The surface that the binder covers on the CRISPR system Cms protein Csm2, from Negativicutes, is built mostly of helices and mixes nonpolar side chains with polar and charged ones. The binder is a 63-residue minibinder. All structures and changes in binding described here come from computation, and none has been checked by experiment.

Target sequence, possibly one domain of the protein: MKEARKPAIPDIAAEAERVITSMRVPKRGENDMMILRLKTNQIRKFLTAVNMVTNKIDVWHMKHSESKELPDDLAAEVKYLKVRLAYQAGRDKEKQEKEVRNFIEKADLFARIDAIGRDFNRYQDFAHFVEALVAYHRFYGGKER

Starting binder: MEELLKRLSELAERAKDMAPVYARPGKKAEEEGNEEGLKNHIEWLEEYLAEKEAAAKEREALQ

Predicted complex (target, then binder):
């Protein structure tokens, strides 16, 4: 399977699972136990921002159902998601694990946001990928706190 | 385990296009005996679908 191909829904699920499982690490002092160090609250503002942008895009698309390109204001909000994500990464503790930066890197989130451009379908694929990441994070024992 | 898998199937069907994404952990949980992971996933999915349905109702009100 080519990693550069933009995934359909089943490929999104497989890629999200791969990302989350790649983030598991042995618990210190307990080599048989794997944990997810990233907590959902560390990226909560980003997740909230994605949900808000998705809702705005869905509302817009209900009124423009044949359009494949986002209007300028929504395209700007999509681009701003990178800024929101960078802010969350900047809150990683300097002398501790860099969980948010690791998450961004493993999921390649900056590049994925860039690849959306103004494309409605690519935005939807991105939103579904984020949803799948959250789903698999929960499935593999990820905690809110 | 069987009750959790049945519940997951019901929830995944509500997700339409995303059904394969949300159903996929069921097979993995069954293969690995990971009831805790499956419970976590179901809890998230219940909350997510409720939120998505509320947003859809809100979108309809804005038309």

Each trial alters the current lead, which at first is the starting binder.

## Trial 1: position 59

What happens on swapping arginine 59 to tryptophan in the binder's third helix?

Result: The variant is predicted to bind more weakly. A flexible, positive side chain becomes a bulky aromatic one, but neither design has a reliable placement on the target, so contacts cannot explain the loss.

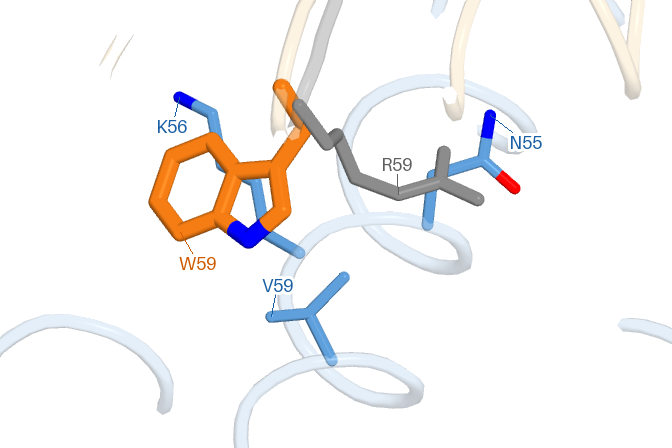
Arginine 59 (gray, old) to tryptophan (orange, new), with the target's Asn55, Lys56 and Val59 in blue. In every panel, a dashed line is a polar contact in that particular model; only those that persist from model to model count as bonds in the text.

## Trial 2: positions 37 and 41

How does the binder fare with glycine 37 to serine and histidine 41 to valine, both in the third helix?

Result: Computed binding goes down. The binder's position is uncertain before and after, and the two swaps cannot be judged separately.

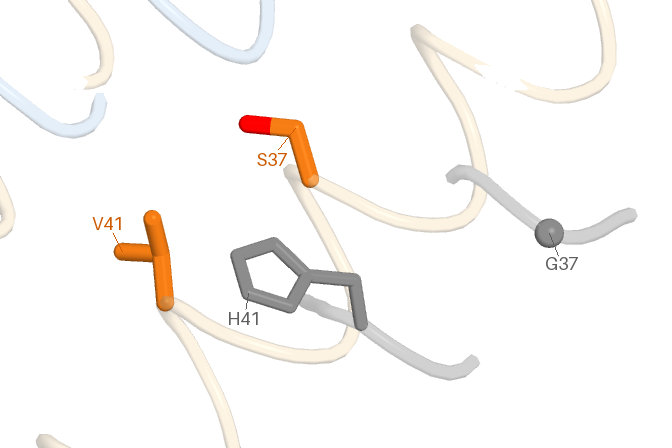
Histidine 41 to valine and glycine 37 to serine, with no target residue near enough to draw.

## Trial 3: positions 17 and 59

What about aspartate 17 to isoleucine, in a loop, together with arginine 59 to glutamate?

Result: The pair is expected to reduce affinity. One swap removes a charge and the other reverses one, but there is still no dependable model of the complex to show which matters.

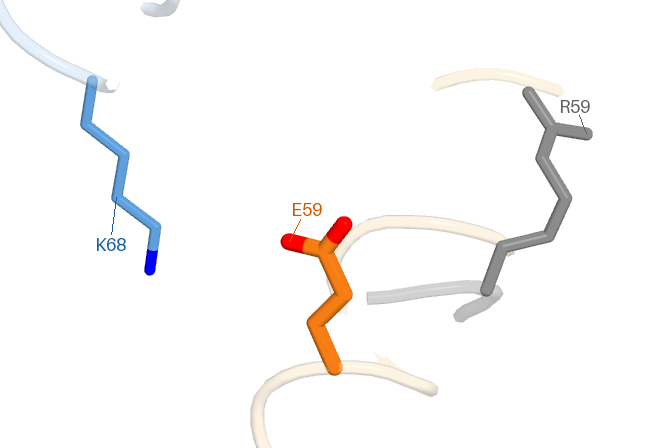
Arginine 59 to glutamate, with the target's Lys68.

## Trial 4: positions 38 and 59

What follows from leucine 38 to isoleucine and arginine 59 to lysine, both in the third helix?

Result: This design comes out ahead in the prediction and becomes the current lead, carrying both swaps forward. The binder now takes a defined position. Its Lys59 forms a salt bridge, a pairing of opposite charges, with the target's Asp58, while Ile38 grazes the target's Phe139. This trial alone cannot divide the credit.

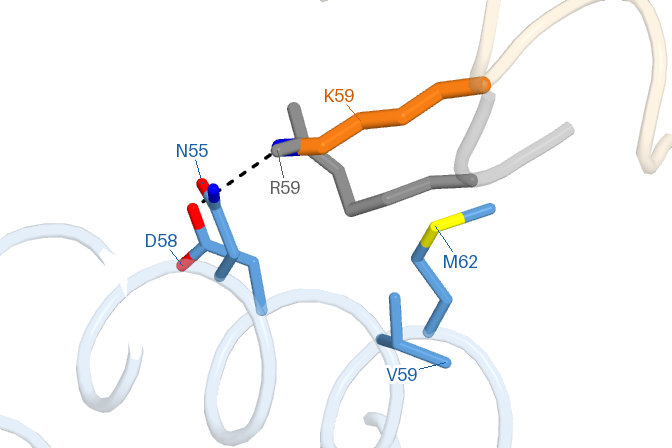
Arginine 59 to lysine, with the target's Asn55, Asp58, Val59 and Met62.

## Trial 5: positions 37 and 43

How do glycine 37 to threonine and glutamate 43 to threonine, in the third helix, affect binding?

Result: Computed binding goes down sharply. Gly37 lies lightly against the target's Phe139 and Glu43 against its Arg138, whereas the variant cannot be placed reliably. Threonine may crowd the space at 37, or its branching may strain the helix at either site.

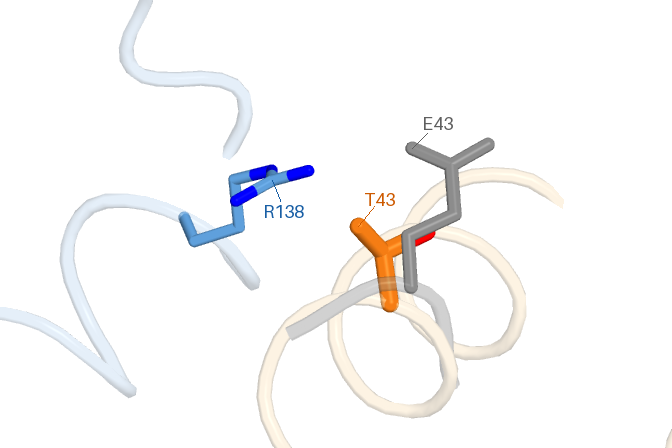
Glutamate 43 to threonine, with the target's Arg138.

## Trial 6: position 38

What does isoleucine 38 to leucine do by itself?

Result: The binder is predicted to bind more weakly. Ile38 only brushes the target's Phe139, yet with leucine the whole placement becomes uncertain. This isolates a benefit of isoleucine. The two are isomers, so shape probably matters, though so faint a contact explains little.

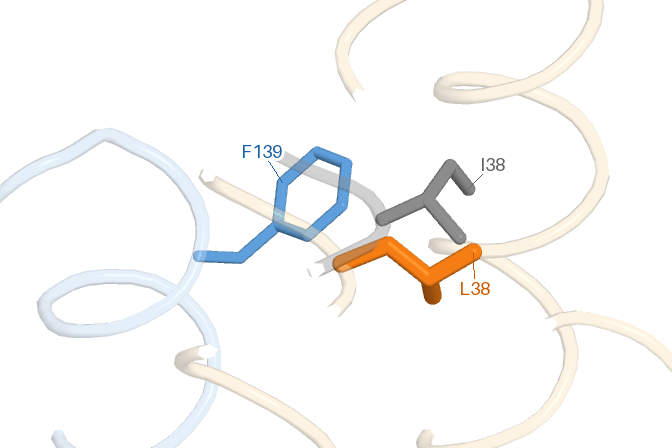
Isoleucine 38 to leucine, with the target's Phe139.

## Trial 7: position 63

What is the effect of glutamine 63 to tyrosine at the binder's C-terminus?

Result: It comes out behind in the prediction. Gln63 makes glancing contact with the target's Met62. An aromatic ring could in principle pack against methionine, but the variant has no settled position, and the contacts do not reveal why.

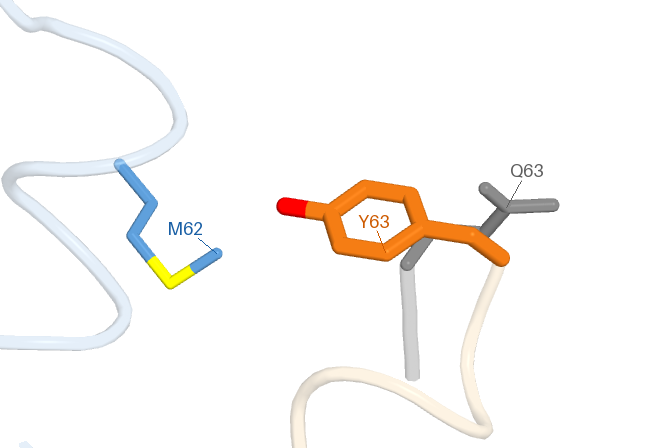
Glutamine 63 to tyrosine, with the target's Met62.

## Trial 8: positions 20 and 22

What happens with proline 20 to valine and tyrosine 22 to histidine in the second helix?

Result: These swaps are expected to reduce affinity. In the current lead, Pro20 skims the target's Ile9, while Tyr22 rests on its Ala13, Glu131 and Ala132 and hydrogen-bonds to Glu131. The variant docks unreliably. Histidine's shorter reach or the loss of proline's backbone constraint could be responsible.

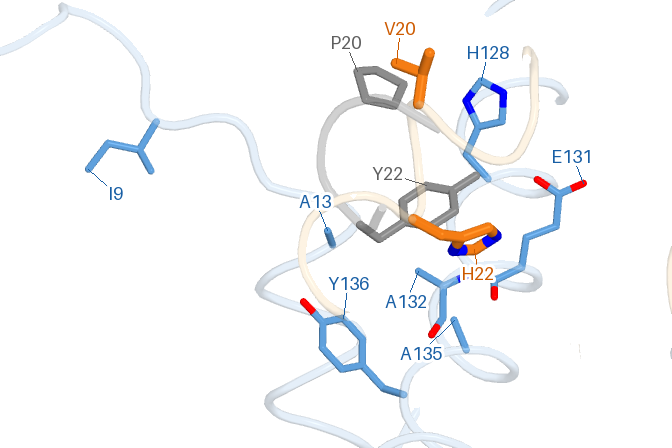
Tyrosine 22 to histidine and proline 20 to valine, with target residues including Ile9, Ala13, Glu131 and Ala132.

## Trial 9: position 29

How does alanine 29 to leucine, in the second helix, fare?

Result: The variant is predicted to bind far more weakly. Alanine's methyl group sits against the target's Phe139, and with leucine no clear binding position remains. Both are nonpolar, so the likely problem is too little room.

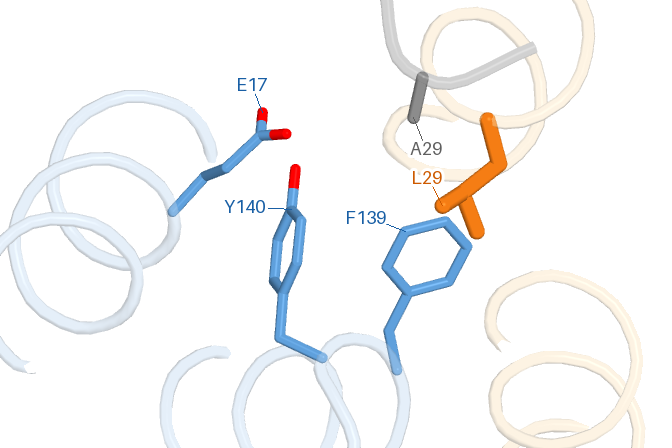
Alanine 29 to leucine, with the target's Glu17, Phe139 and Tyr140.

## Trial 10: position 25

What comes of proline 25 to alanine, also in the second helix?

Result: Computed binding falls steeply. The proline ring lies against the target's Phe139, while the alanine variant has no trustworthy placement. Although alanine generally suits helices better, it may offer too little nonpolar surface here.

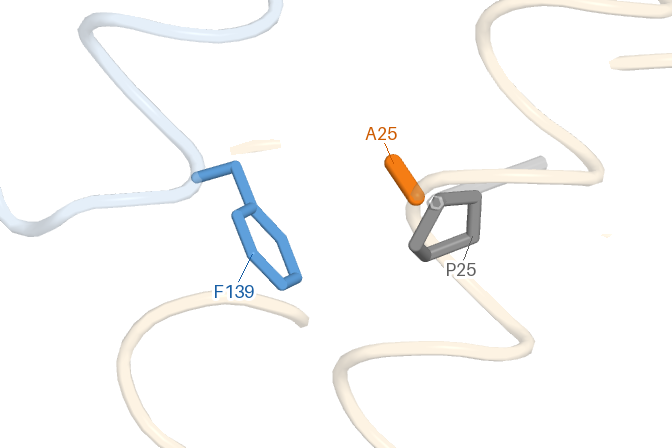
Proline 25 to alanine, with the target's Phe139.

## Trial 11: position 59

What does lysine 59 to arginine do?

Result: It is expected to enhance affinity, and this design becomes the current lead. Arginine keeps the salt bridge to the target's Asp58, adds a hydrogen bond to Asn55, and packs along Asn55, Asp58 and Val59. Its broad, flat guanidinium group probably engages more of this helix than lysine's amine can. The binder now differs from the start only by Ile38, which points to that swap as the source of the gain in trial 4.

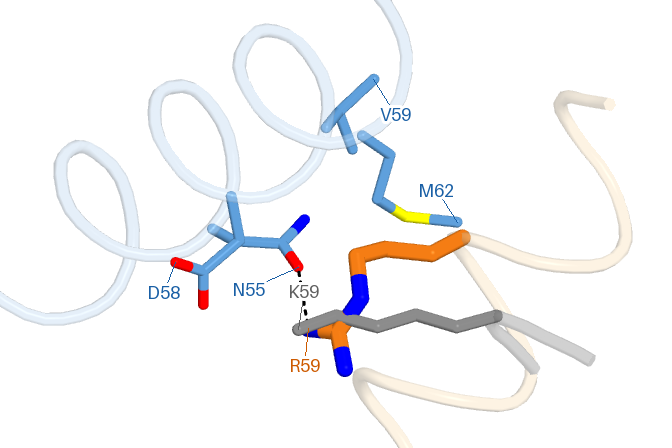
Lysine 59 to arginine, with the target's Asn55, Asp58, Val59 and Met62.

## Trial 12: position 28

What does lysine 28 to arginine do in the second helix?

Result: The design comes out behind in the prediction. Lys28 has no consistent partner, whereas arginine forms a salt bridge with the target's Glu17 and a hydrogen bond with its Tyr140. Elsewhere, the binder's Val21 loses contact with the target's Pro10. That loss may offset the new bonds, but the contacts do not clearly account for the outcome.

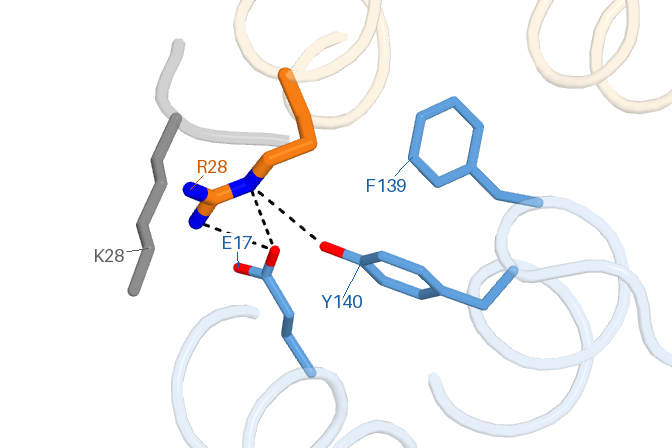
Lysine 28 to arginine, with the target's Glu17, Phe139 and Tyr140.

## Trial 13: positions 22 and 29

What about tyrosine 22 to glutamate with alanine 29 to lysine?

Result: A large drop in affinity is predicted. Tyr22 covers the target's His128, Glu131 and Ala132 and hydrogen-bonds to Glu131, and Ala29 meets its Phe139. The variant's position is unresolved. Glutamate could repel Glu131, and lysine could overfill the space at 29, as leucine seems to. Either might suffice.

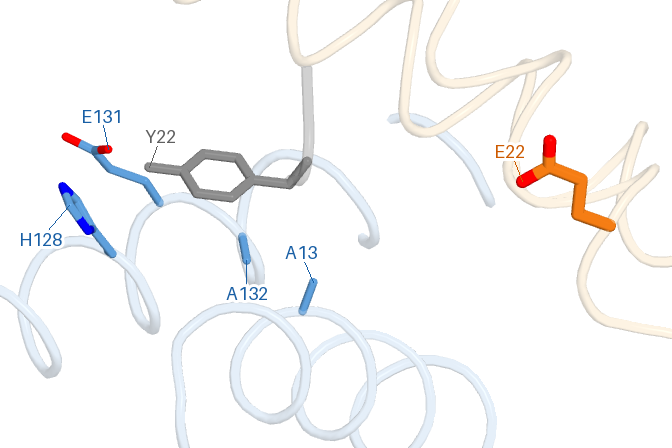
Tyrosine 22 to glutamate, with the target's Ala13, His128, Glu131 and Ala132.

## Trial 14: positions 22 and 40

How does the binder respond to tyrosine 22 to arginine plus asparagine 40 to threonine, the latter in the third helix?

Result: It is predicted to bind much more weakly, and its placement becomes unreliable. Besides Tyr22, the swaps remove Asn40, which hydrogen-bonds to the backbone of the target's Arg138 and packs against Arg138 and Phe139. Designs with either charge at 22 fall behind, hinting that the tyrosine ring matters, but that position is never changed alone.

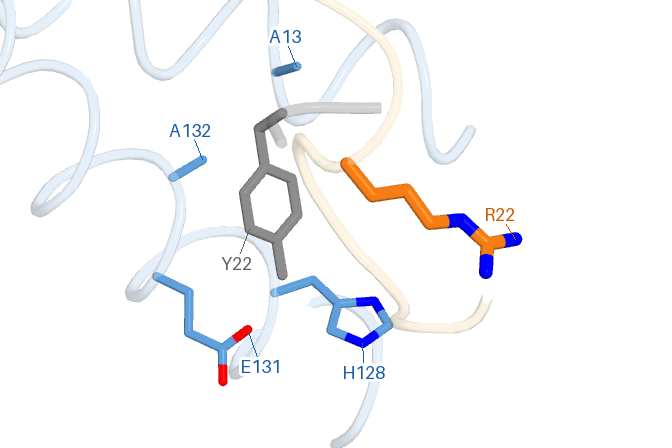
Tyrosine 22 to arginine, with the target's Ala13, His128, Glu131 and Ala132.

## Trial 15: position 25

What comes of proline 25 to isoleucine?

Result: The variant is predicted to bind far more tightly and becomes the current lead. Pro25 contacts the target's Phe139 and makes a backbone hydrogen bond with its Tyr136. Isoleucine gives up that bond but packs against Ala135, Tyr136 and Phe139. Taken with the alanine result, this suggests that the site rewards nonpolar bulk.

The binder also shifts. Its Met18 settles onto the target's His128, Glu131 and Ala132, its Tyr22 stops packing on the last two, and its Val21 leaves the target's Pro10. Some of the gain may come from this rearrangement.

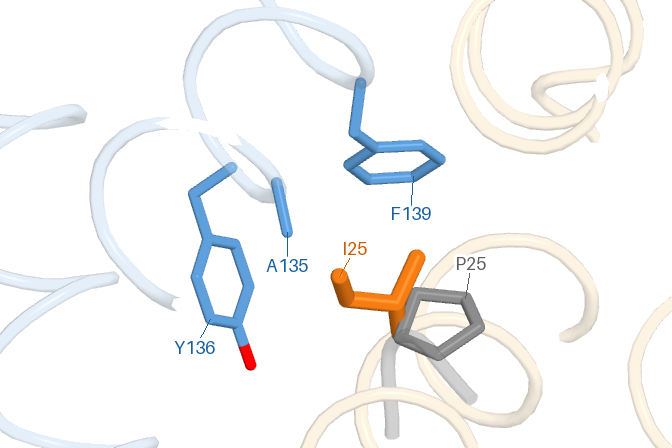
Proline 25 to isoleucine, with the target's Ala135, Tyr136 and Phe139.

## Trial 16: position 63

What is the effect of glutamine 63 to glutamate?

Result: Computed binding goes down. The swap adds a negative charge with little change in shape. Both side chains rest on the target's Met62, so the contacts leave the difference unexplained.

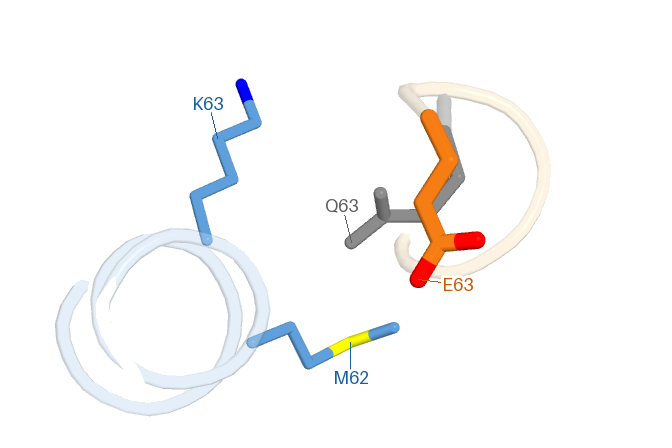
Glutamine 63 to glutamate, with the target's Met62 and Lys63.

## Trial 17: position 18

How does methionine 18 to glutamine, in the second helix, fare?

Result: It is expected to reduce affinity greatly. Methionine lies across the target's His128, Glu131 and Ala132, while glutamine holds no lasting contact. The binder's Asn34 also loses the target's Phe139, and its His41 loses Ala135 and Phe139. Glutamine is similar in length but polar, which suggests that nonpolar packing here steadies the wider interface.

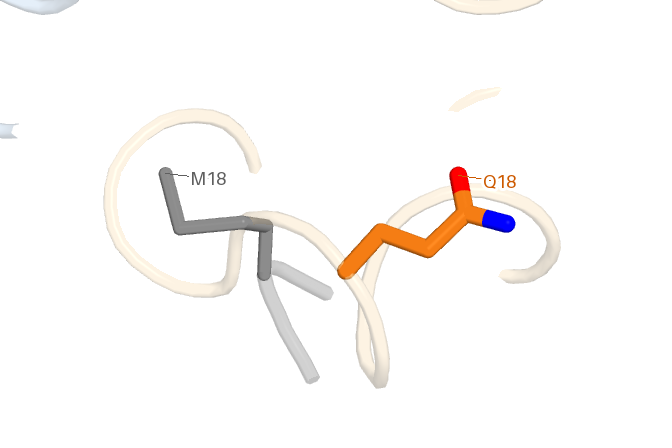
Methionine 18 to glutamine, with no target residue near enough to draw.

## Trial 18: position 28

What happens with lysine 28 to tryptophan?

Result: This design comes out far behind in the prediction. In the current lead, Lys28 pairs with the target's Glu17 and leans on its Phe139. With tryptophan, the binder's position is uncertain. The rigid, uncharged ring cannot make the salt bridge and may be too wide for the site.

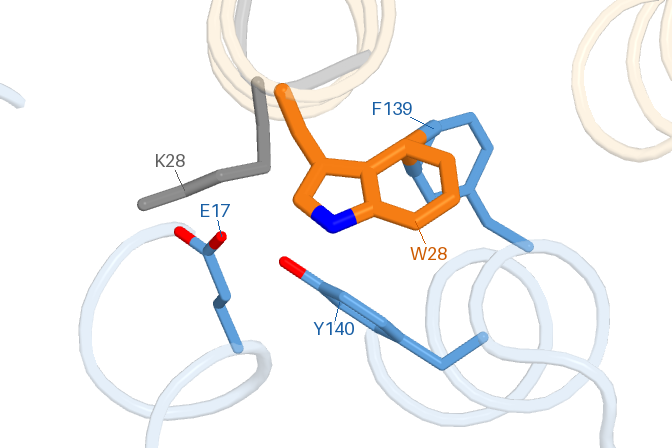
Lysine 28 to tryptophan, with the target's Glu17, Phe139 and Tyr140.

## Trial 19: positions 28 and 41

What follows from lysine 28 to arginine together with histidine 41 to phenylalanine?

Result: Computed binding goes up markedly, and both swaps are kept. The partners stay the same: the target's Glu17 and Phe139 for position 28, and its Ala135 and Phe139 for position 41. Phenylalanine may suit this nonpolar patch better than polar histidine does. Arginine 28 alone fell behind in trial 12, but that was before the binder shifted, so neither swap can take sole credit.

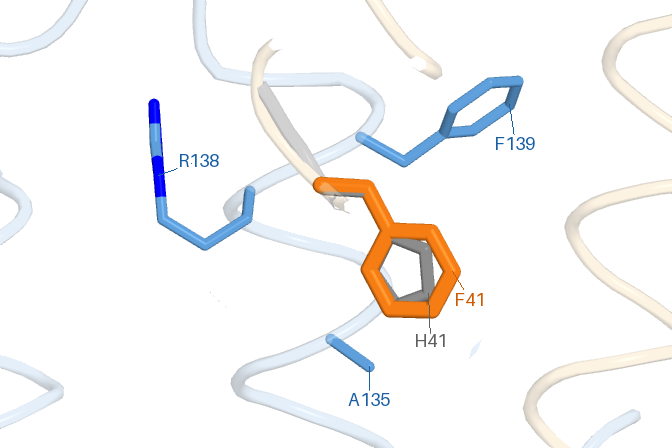
Histidine 41 to phenylalanine, with the target's Ala135, Arg138 and Phe139.

## The final design

The trial 19 design is the best overall, with a confidently modelled interface and far tighter predicted binding than the start. It carries leucine 38 to isoleucine, proline 25 to isoleucine, lysine 28 to arginine and histidine 41 to phenylalanine.

Final binder: MEELLKRLSELAERAKDMAPVYARIGKRAEEEGNEEGIKNFIEWLEEYLAEKEAAAKEREALQ

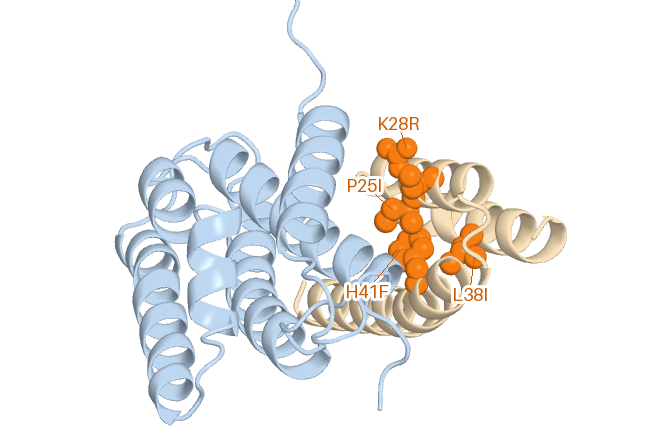
The final complex, with the target pale blue, the binder pale orange and side chains that differ from the start as orange spheres.

## What this target wants

The predictions favor close nonpolar packing around the target's Ala135, Tyr136 and Phe139. The binder supplies it with a sizeable isoleucine at 25, a small alanine at 29 and phenylalanine at 41, the last tested only alongside Arg28. Isoleucine is preferred to leucine at 38, and methionine to glutamine at 18, over the target's His128, Glu131 and Ala132.

Around this core, the models favor positive side chains facing the target's acids: Arg59 at Asp58, and lysine or arginine at 28 facing Glu17. The final model also pairs the binder's Arg24 with Glu17 and Lys52 with Glu131, lays Trp44 on the target's Val134, Ala135 and Arg138, and has Tyr48 hydrogen-bonding to Asn51 and Glu131. No trial tests those binder positions.

The predictions argue against shrinking binder position 25, enlarging 29, making 18 polar, putting tryptophan at 28 or 59, and putting tyrosine or glutamate at 63. Replacing Tyr22 or Gly37 also looks unfavorable, though the evidence there comes only from paired swaps.